# Changing a nanobody's loops against a TetR family regulator

The target was a TetR family transcriptional regulator from the Terrabacteria group. Its site lay across several helices, where acidic and basic side chains accompanied a patch of leucines and phenylalanines.

Target sequence: MNEPPQANRPMRADAQRNYASLLKTARVAVTERGADIVLEDIARSAGVAIGTLYRHFPTRQDLLEAVFLDETNELRACAGEFASAPVPLDALISWLRLQMDFAARGRSMGAAIMAAKHVPGTRIYDANKAMHEAGEVLLLRAQAAEQIRTDVHILDVIRLVYGIALVNEHASDPDGANRMLDLVIAGIRTKPSRD

Starting nanobody: EVQLVESGGGLVQPGGSLTLSCAASGFISIFNVMAWYRQAPGKKRELVAGINPGGGTNYMDSVKGRFTISRDNAKNSVYLQMNSLRAEDTAVYYCATSRLYGRNGEPLPPALWGQGTLVTVSS

Backbone model:
Amino acid sequence: MNEPPQANRPMRADAQRNYASLLKTARVAVTERGADIVLEDIARSAGVAIGTLYRHFPTRQDLLEAVFLDETNELRACAGEFASAPVPLDALISWLRLQMDFAARGRSMGAAIMAAKHVPGTRIYDANKAMHEAGEVLLLRAQAAEQIRTDVHILDVIRLVYGIALVNEHASDPDGANRMLDLVIAGIRTKPSRD
Amino acid sequence: EVQLVESGGGLVQPGGSLTLSCAASGFISIFNVMAWYRQAPGKKRELVAGINPGGGTNYMDSVKGRFTISRDNAKNSVYLQMNSLRAEDTAVYYCATSRLYGRNGEPLPPALWGQGTLVTVSS
Repeated sequence: MNEPPQANRPMRADAQRNYASLLKTARVAVTERGADIVLEDIARSAGVAIGTLYRHFPTRQDLLEAVFLDETNELRACAGEFASAPVPLDALISWLRLQMDFAARGRSMGAAIMAAKHVPGTRIYDANKAMHEAGEVLLLRAQAAEQIRTDVHILDVIRLVYGIALVNEHASDPDGANRMLDLVIAGIRTKPSRD
Repeated sequence: EVQLVESGGGLVQPGGSLTLSCAASGFISIFNVMAWYRQAPGKKRELVAGINPGGGTNYMDSVKGRFTISRDNAKNSVYLQMNSLRAEDTAVYYCATSRLYGRNGEPLPPALWGQGTLVTVSS
């Protein structure tokens, strides 16, 4: 990753502002086009000169990777942010729904992104692992609240959710993934206590 | 501080149509759910429609087939197209957004709410 030029203070602040604007715009573009984002359109929409975009992101793949990292870090922050939520199970379920949406979106960004998730030492691998570890906090909270069985592990739940996302990617039934997630949650919940 | 502002409410005859808009004053993450609620006089606020980050939509039964929720992430906006309006659709309509959401697209706390826009369906 190329750092912004080391110029006087105003130039560094402008570079950081441009970087953030480009990422925000690119995240919207990925929703519409997946990996087929058009860098010139992104620069125009962000109000950033195309040459400045190329200084931050020399290739389309560099921008896609930056988008993936930014979104993965946001998912990690969401898990940490919700650790004190009043209903632990709701926080976990909502975070798992985000995992389903993120899985499909990650696949739409292309094979290189998906491959990098499995290569230890890459920034993508490290960010993805950290995001999953943060999600474990939500699971542990739900287990401590006796809402989820204590023999459930975060990676198993995440793999089930990714499987749900995969099999429903091109399905004609828009509620199918939700019904499958309902089944997973029903299977891992504790039984209600009897009087 | 991001604010949500609804518009497009008004007086309409039964069978008519309205489009509600909700614009955010700043960035709304693609990971946020966006939803419309309504509250008729003397009634509890109820979820009308939700649109989740993946584009999936959910509707209360009484509006299915008549209302359509959509979002425009580039404009930080959510819309509710309301067709075949009935007297019972009269209410103040609110948009809401949250990072957490339930199965039906309902924003979970902490959530951001708009001020509301009045829709009156009357002869």

Numbering runs sequentially along each chain, without an antibody scheme. Every structure and effect on binding described here was predicted by computer, not measured.

In the starting binder's first loop, CDR1, F31 lay against target E71, E74, L75, L98 and F102. CDR2 met target D101, while CDR3 formed salt bridges with target E81, D175 and D182. Each variant was made from the best design so far and compared with it.

## Y101S/R103N

In CDR3, binder Y101 rested on target R97 and L98 and hydrogen-bonded to target D101 and, through its backbone, S94. Binder R103 paired with target D175 and D182 and touched N178. The variant ranked far worse and could not be placed reliably. Losing both an aromatic ring and a positive charge probably removed important anchors.

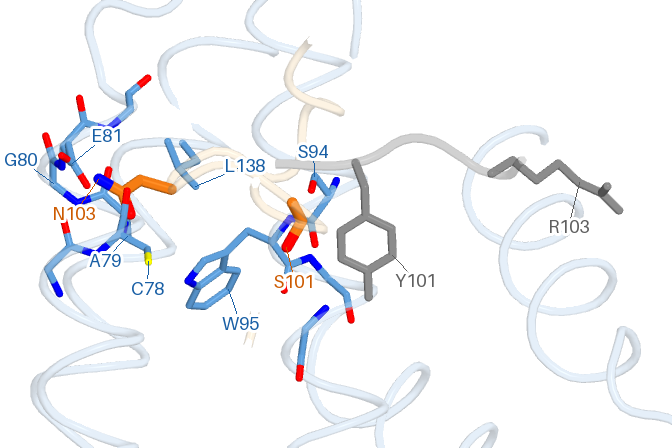
Y101S/R103N overlaid on the earlier pose, with old side chains gray, new ones orange and target residues, including F82, S94 and L98, blue. Throughout, dashed lines are the polar contacts of just the one model drawn; a bond that most other predictions lack is treated as absent in the text.

## G54H/G102E

The backbone of binder G54, in CDR2, hydrogen-bonded to target D101, while G102 in CDR3 grazed target R97. Replacing both glycines was predicted to be harmful. No dependable pose emerged, perhaps because these loops needed glycine's small size or backbone freedom.

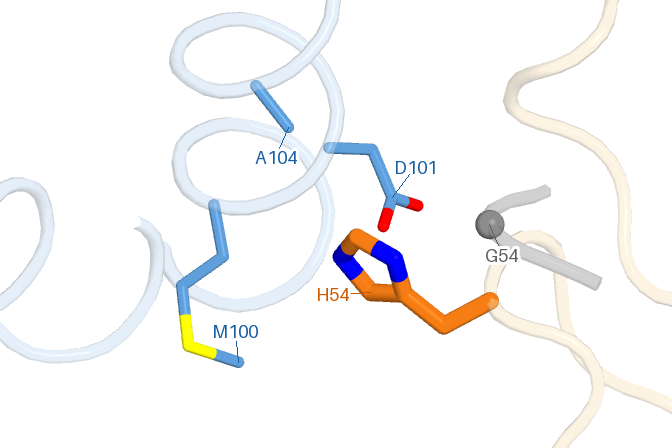
G54H beside target M100, D101 and A104.

## I30R/N52R

Binder I30, in CDR1, leaned on target R105, and N52 in CDR2 had no lasting contact. This variant came out ahead in the prediction and became the best design so far.

Binder R30 formed salt bridges with target E71 and E74, and binder R52 with target D101. Binder Y101 traded packing on target L98 for a hydrogen bond to its backbone, and G54 lost its hydrogen bond. Pairing with the acids plausibly outweighed R30's closeness to the positive target R27 and R105, though neither change was tested alone.

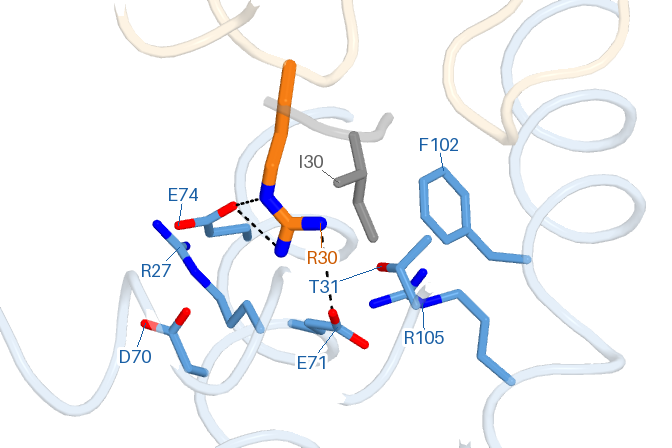
I30R among target R27, E71, E74 and R105.

## R52G/G54L

Binder R52 was paired with target D101, and G54 now only brushed target D101 and F102. These changes were predicted to weaken binding. Binder L54 packed against target L98 and D101, but G52 made no steady contact. Binder F31 also left target L98 and F102, and R99 lost its bridge to target E81. The leucine apparently could not repay those losses.

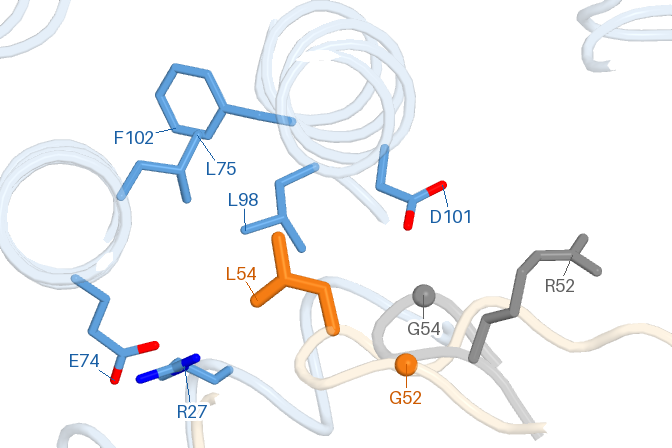
R52G/G54L with target L98, D101 and F102.

## L100G/L108V

In CDR3, binder L100 lay against target F82 and S94, and L108 just reached that serine. With both shortened, the variant was expected to be a much stronger binder, and it was carried forward.

Binder G100 scarcely met target F82, and V108 had no steady partner. The gains appeared in CDR1, where binder F27 packed against target K24 and R27, S29 hydrogen-bonded to target R27, and R30 no longer sat near that arginine's charge. Despite some lost packing by binder F31 and P53, a less bulky CDR3 may have let the whole nanobody settle better.

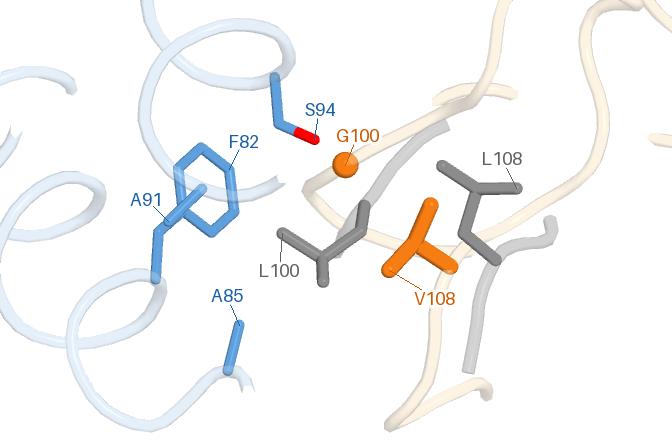
L100G/L108V near target F82, A91 and S94.

## S29H/G102W

Binder S29 hydrogen-bonded to target R27 and E74, while G102 lightly touched target R97. The variant fell far behind in the prediction, with no trustworthy pose. Either ring may have crowded a position suited to a small residue.

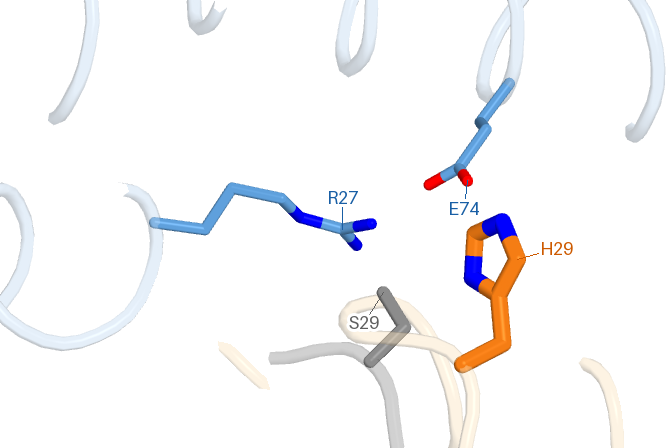
S29H with target R27 and E74.

## P53K/G100I

Binder P53, in CDR2, rested against target D101, and G100 skimmed target F82. This pair was predicted to be very harmful, and its placement was uncertain. Losing proline may have loosened CDR2, or isoleucine may have restored unwelcome bulk to CDR3.

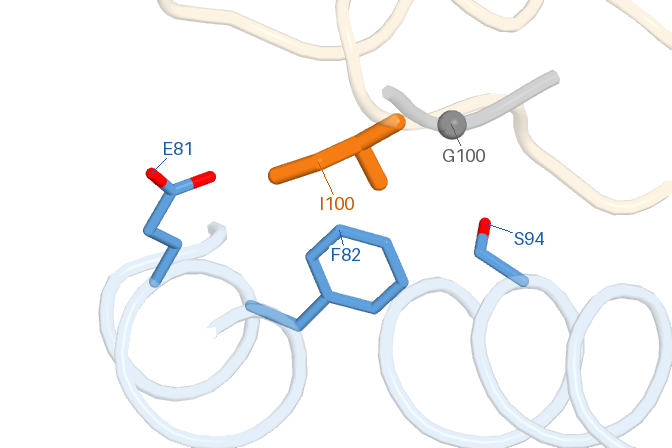
G100I near target E81, F82 and S94.

## R103Y/N104S

Binder R103 formed salt bridges with target D175 and D182, whereas its neighbor N104 had no regular contact. The variant ranked far worse. Binder Y103 still packed against target D182 and S104 remained free, but the bridges vanished, as did binder S29's bond to target R27. Packing seemed a poor substitute for charge at this acidic patch.

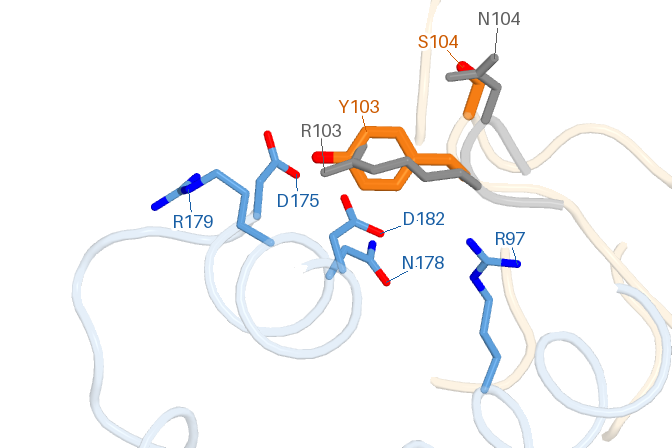
R103Y/N104S with target D175, N178 and D182.

## S29N/P53H

Binder S29 bonded with target R27 and E74, and P53 touched target D101. Changing both was predicted to weaken binding greatly, and no clear pose resulted. Asparagine can hydrogen-bond as serine does, but its extra length may have spoiled the geometry; the missing proline could equally have been responsible.

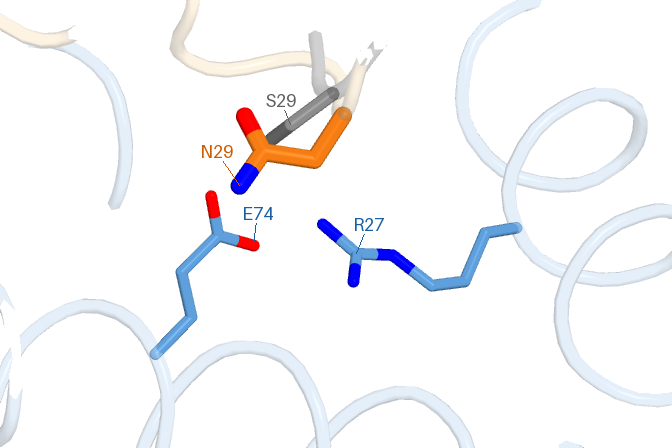
S29N overlaid on the earlier pose, beside target R27 and E74.

## R30K/R52D

Binder R30 paired with target E71 and lay against T31 and R105. Binder R52 by now only grazed target P174 and N178. The variant was expected to be a far weaker binder, and its position was unresolved. Aspartate may have been repelled by the largely acidic site, and lysine, though positive, lacks arginine's broad hydrogen-bonding group.

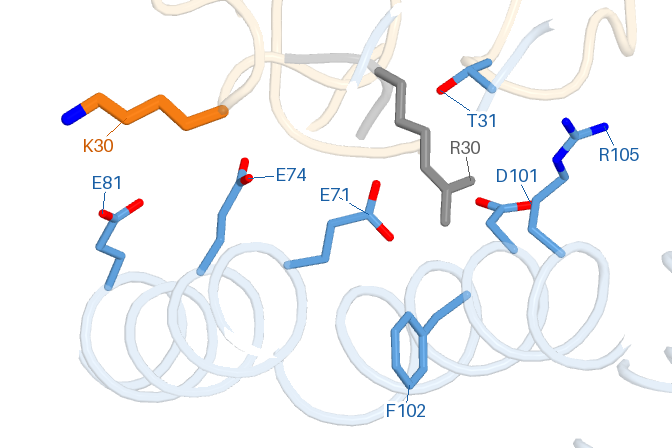
R30K overlaid on the earlier pose, near target T31, E71 and R105.

## R52H/R99L

Binder R52 made only slight contact, but R99 in CDR3 lay along target C78 and F82 and formed salt bridges with target E74 and E81. These changes came out far behind in the prediction, without a reliable pose. Leucine could supply nonpolar packing but no charge for the glutamates, a likely part of the cost.

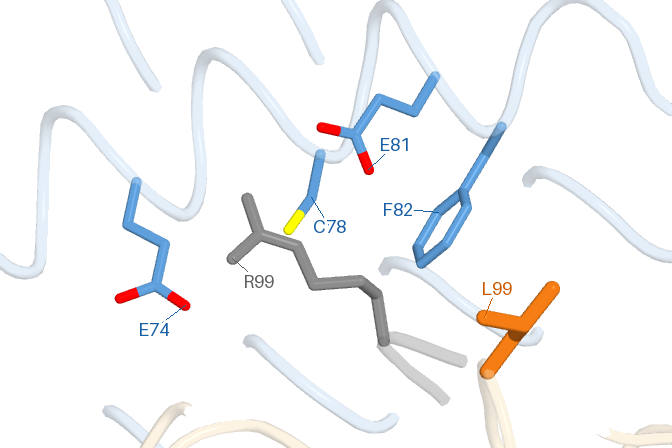
R99L overlaid on the earlier pose, with target E74, C78, E81 and F82.

## R30P/V108S

Binder R30 engaged target T31, E71 and R105, while V108 had no steady partner. The variant ranked worse. Binder P30 kept only the packing on target R105, and S108 brushed target S94. Binder R103 lost its packing on target D182 and approached the positive target R189. The missing bridge to target E71 probably contributed.

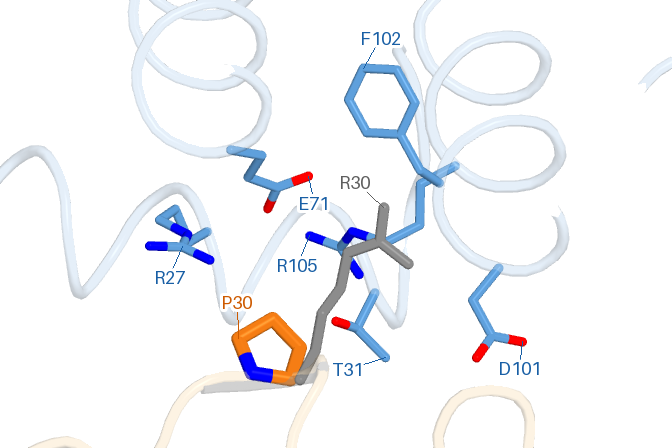
R30P among target T31, E71 and R105.

## R30K/R103Q

Both binder arginines met acids: R30 paired with target E71, and R103 with target D175 and D182. Their replacement was predicted to be severely harmful, leaving no convincing pose. Glutamine is polar but neutral, so the result fitted a need for charge at binder position 103, although the lysine may also have mattered.

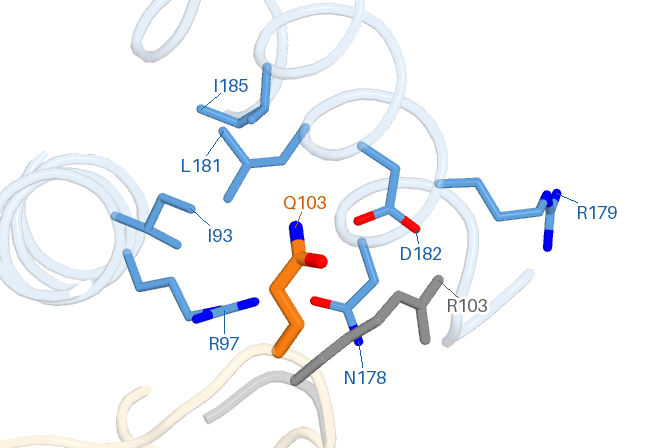
R103Q overlaid on the earlier pose, near target N178, R179 and D182.

## N32A/R103Y

Binder N32, in CDR1, had no persistent contact, while R103 bridged target D175 and D182. The variant ranked far worse and could not be positioned with confidence. Tyrosine again removed the charge, the simplest explanation, though alanine might also have disturbed CDR1.

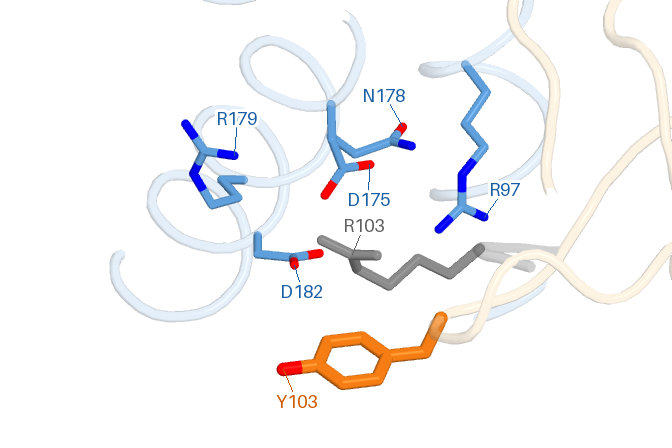
R103Y overlaid on the earlier pose, beside target D175, N178 and D182.

## R52Y/V108Q

Binder R52 scarcely reached target P174 and N178, and V108 made no stable contact. The changes were predicted to weaken binding sharply. Neither new side chain found a steady partner, yet the pose shifted. Binder R30 left target T31 and gained a bridge to target D101, while binder S29 lost target R27 and binder F31 lost target F102. Contacts at the changed positions did not explain the result.

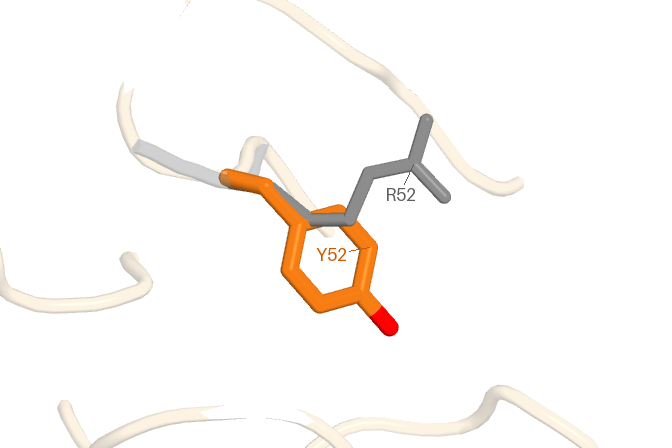
R52Y with the old binder overlaid on the new pose and no target residue near enough to draw.

## V33F/G100I

Binder V33, in CDR1, had no consistent target contact, and G100 lightly met target F82. This variant was expected to be a much weaker binder, and its pose was doubtful. Isoleucine's second poor showing suggested that bulk was unwelcome at binder position 100, but phenylalanine could have disrupted the nanobody's own packing.

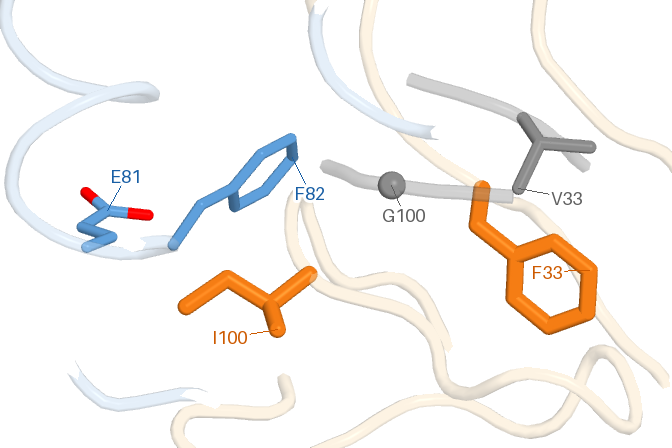
V33F/G100I with target E81 and F82.

## R30H/F31W

Binder R30 paired with target E71, and F31 nestled against target E71, L75, D101 and F102. The changes were predicted to be harmless, ranking about the same, and the best design so far was retained.

Binder H30 hydrogen-bonded to target E71 and R105. Binder W31 kept phenylalanine's partners and added target E74 and R105. These gains seemingly balanced the lost salt bridge and contacts given up by binder F27, R99 and Y101.

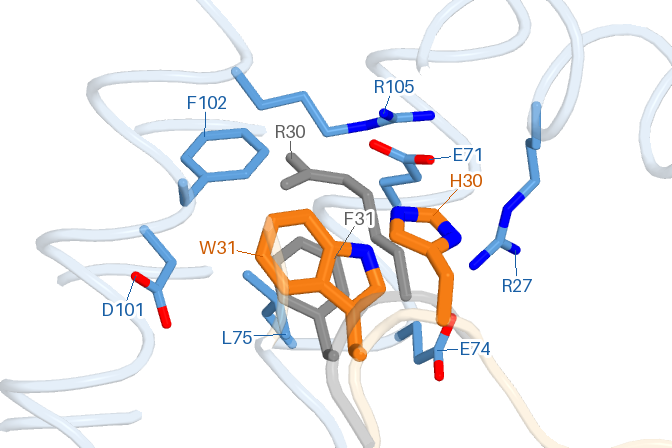
R30H/F31W among target E71, L75, F102 and R105.

## R30S/F31L

Binder R30 and F31 together covered target T31, E71, L75, D101, F102 and R105. With smaller residues there, the variant came out far behind in the prediction. Binder S30 made only glancing contacts, and L31 packed against target E74 alone. The pair probably lacked the reach and ring surface to fill this part of the site.

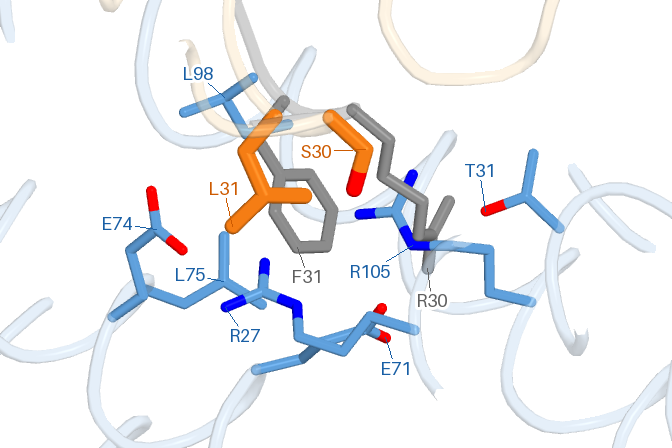
R30S/F31L near target E71, E74, L75 and R105.

## The final design: I30R/N52R/L100G/L108V

The best design overall carried I30R/N52R and L100G/L108V. It ranked far better than the start, and its interface was predicted with moderate confidence.

Final sequence: EVQLVESGGGLVQPGGSLTLSCAASGFISRFNVMAWYRQAPGKKRELVAGIRPGGGTNYMDSVKGRFTISRDNAKNSVYLQMNSLRAEDTAVYYCATSRGYGRNGEPVPPALWGQGTLVTVSS

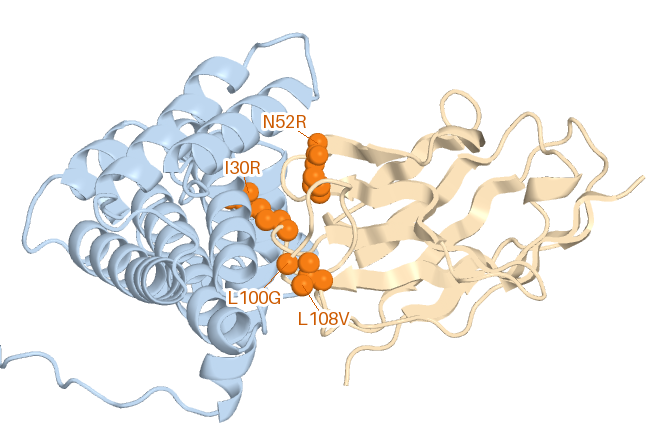
The whole final complex, with the target pale blue, the binder pale orange and side chains that differ from the start as orange spheres.

## What this target wants from a binder

The predictions favored positive side chains facing the target's acids: binder R30 at target E71, R99 at target E74 and E81, and R103 at target D175 and D182. They also favored aromatic rings, with binder F31 against target L75 and F102, and Y101 against target R97 and D101. Histidine and tryptophan together were an acceptable alternative at binder positions 30 and 31.

Elsewhere the predictions preferred compact residues: binder S29 for hydrogen bonds to target R27 and E74, P53 against target D101, and G100 combined with V108. Arginine was preferred at binder position 52 despite its slight final contact.

Because all changes came in pairs, these individual preferences remain inferences. The predictions argued against neutralizing binder R99 or R103, shrinking positions 30 and 31 together, and adding bulk at positions 29, 53, 54, 100 or 102.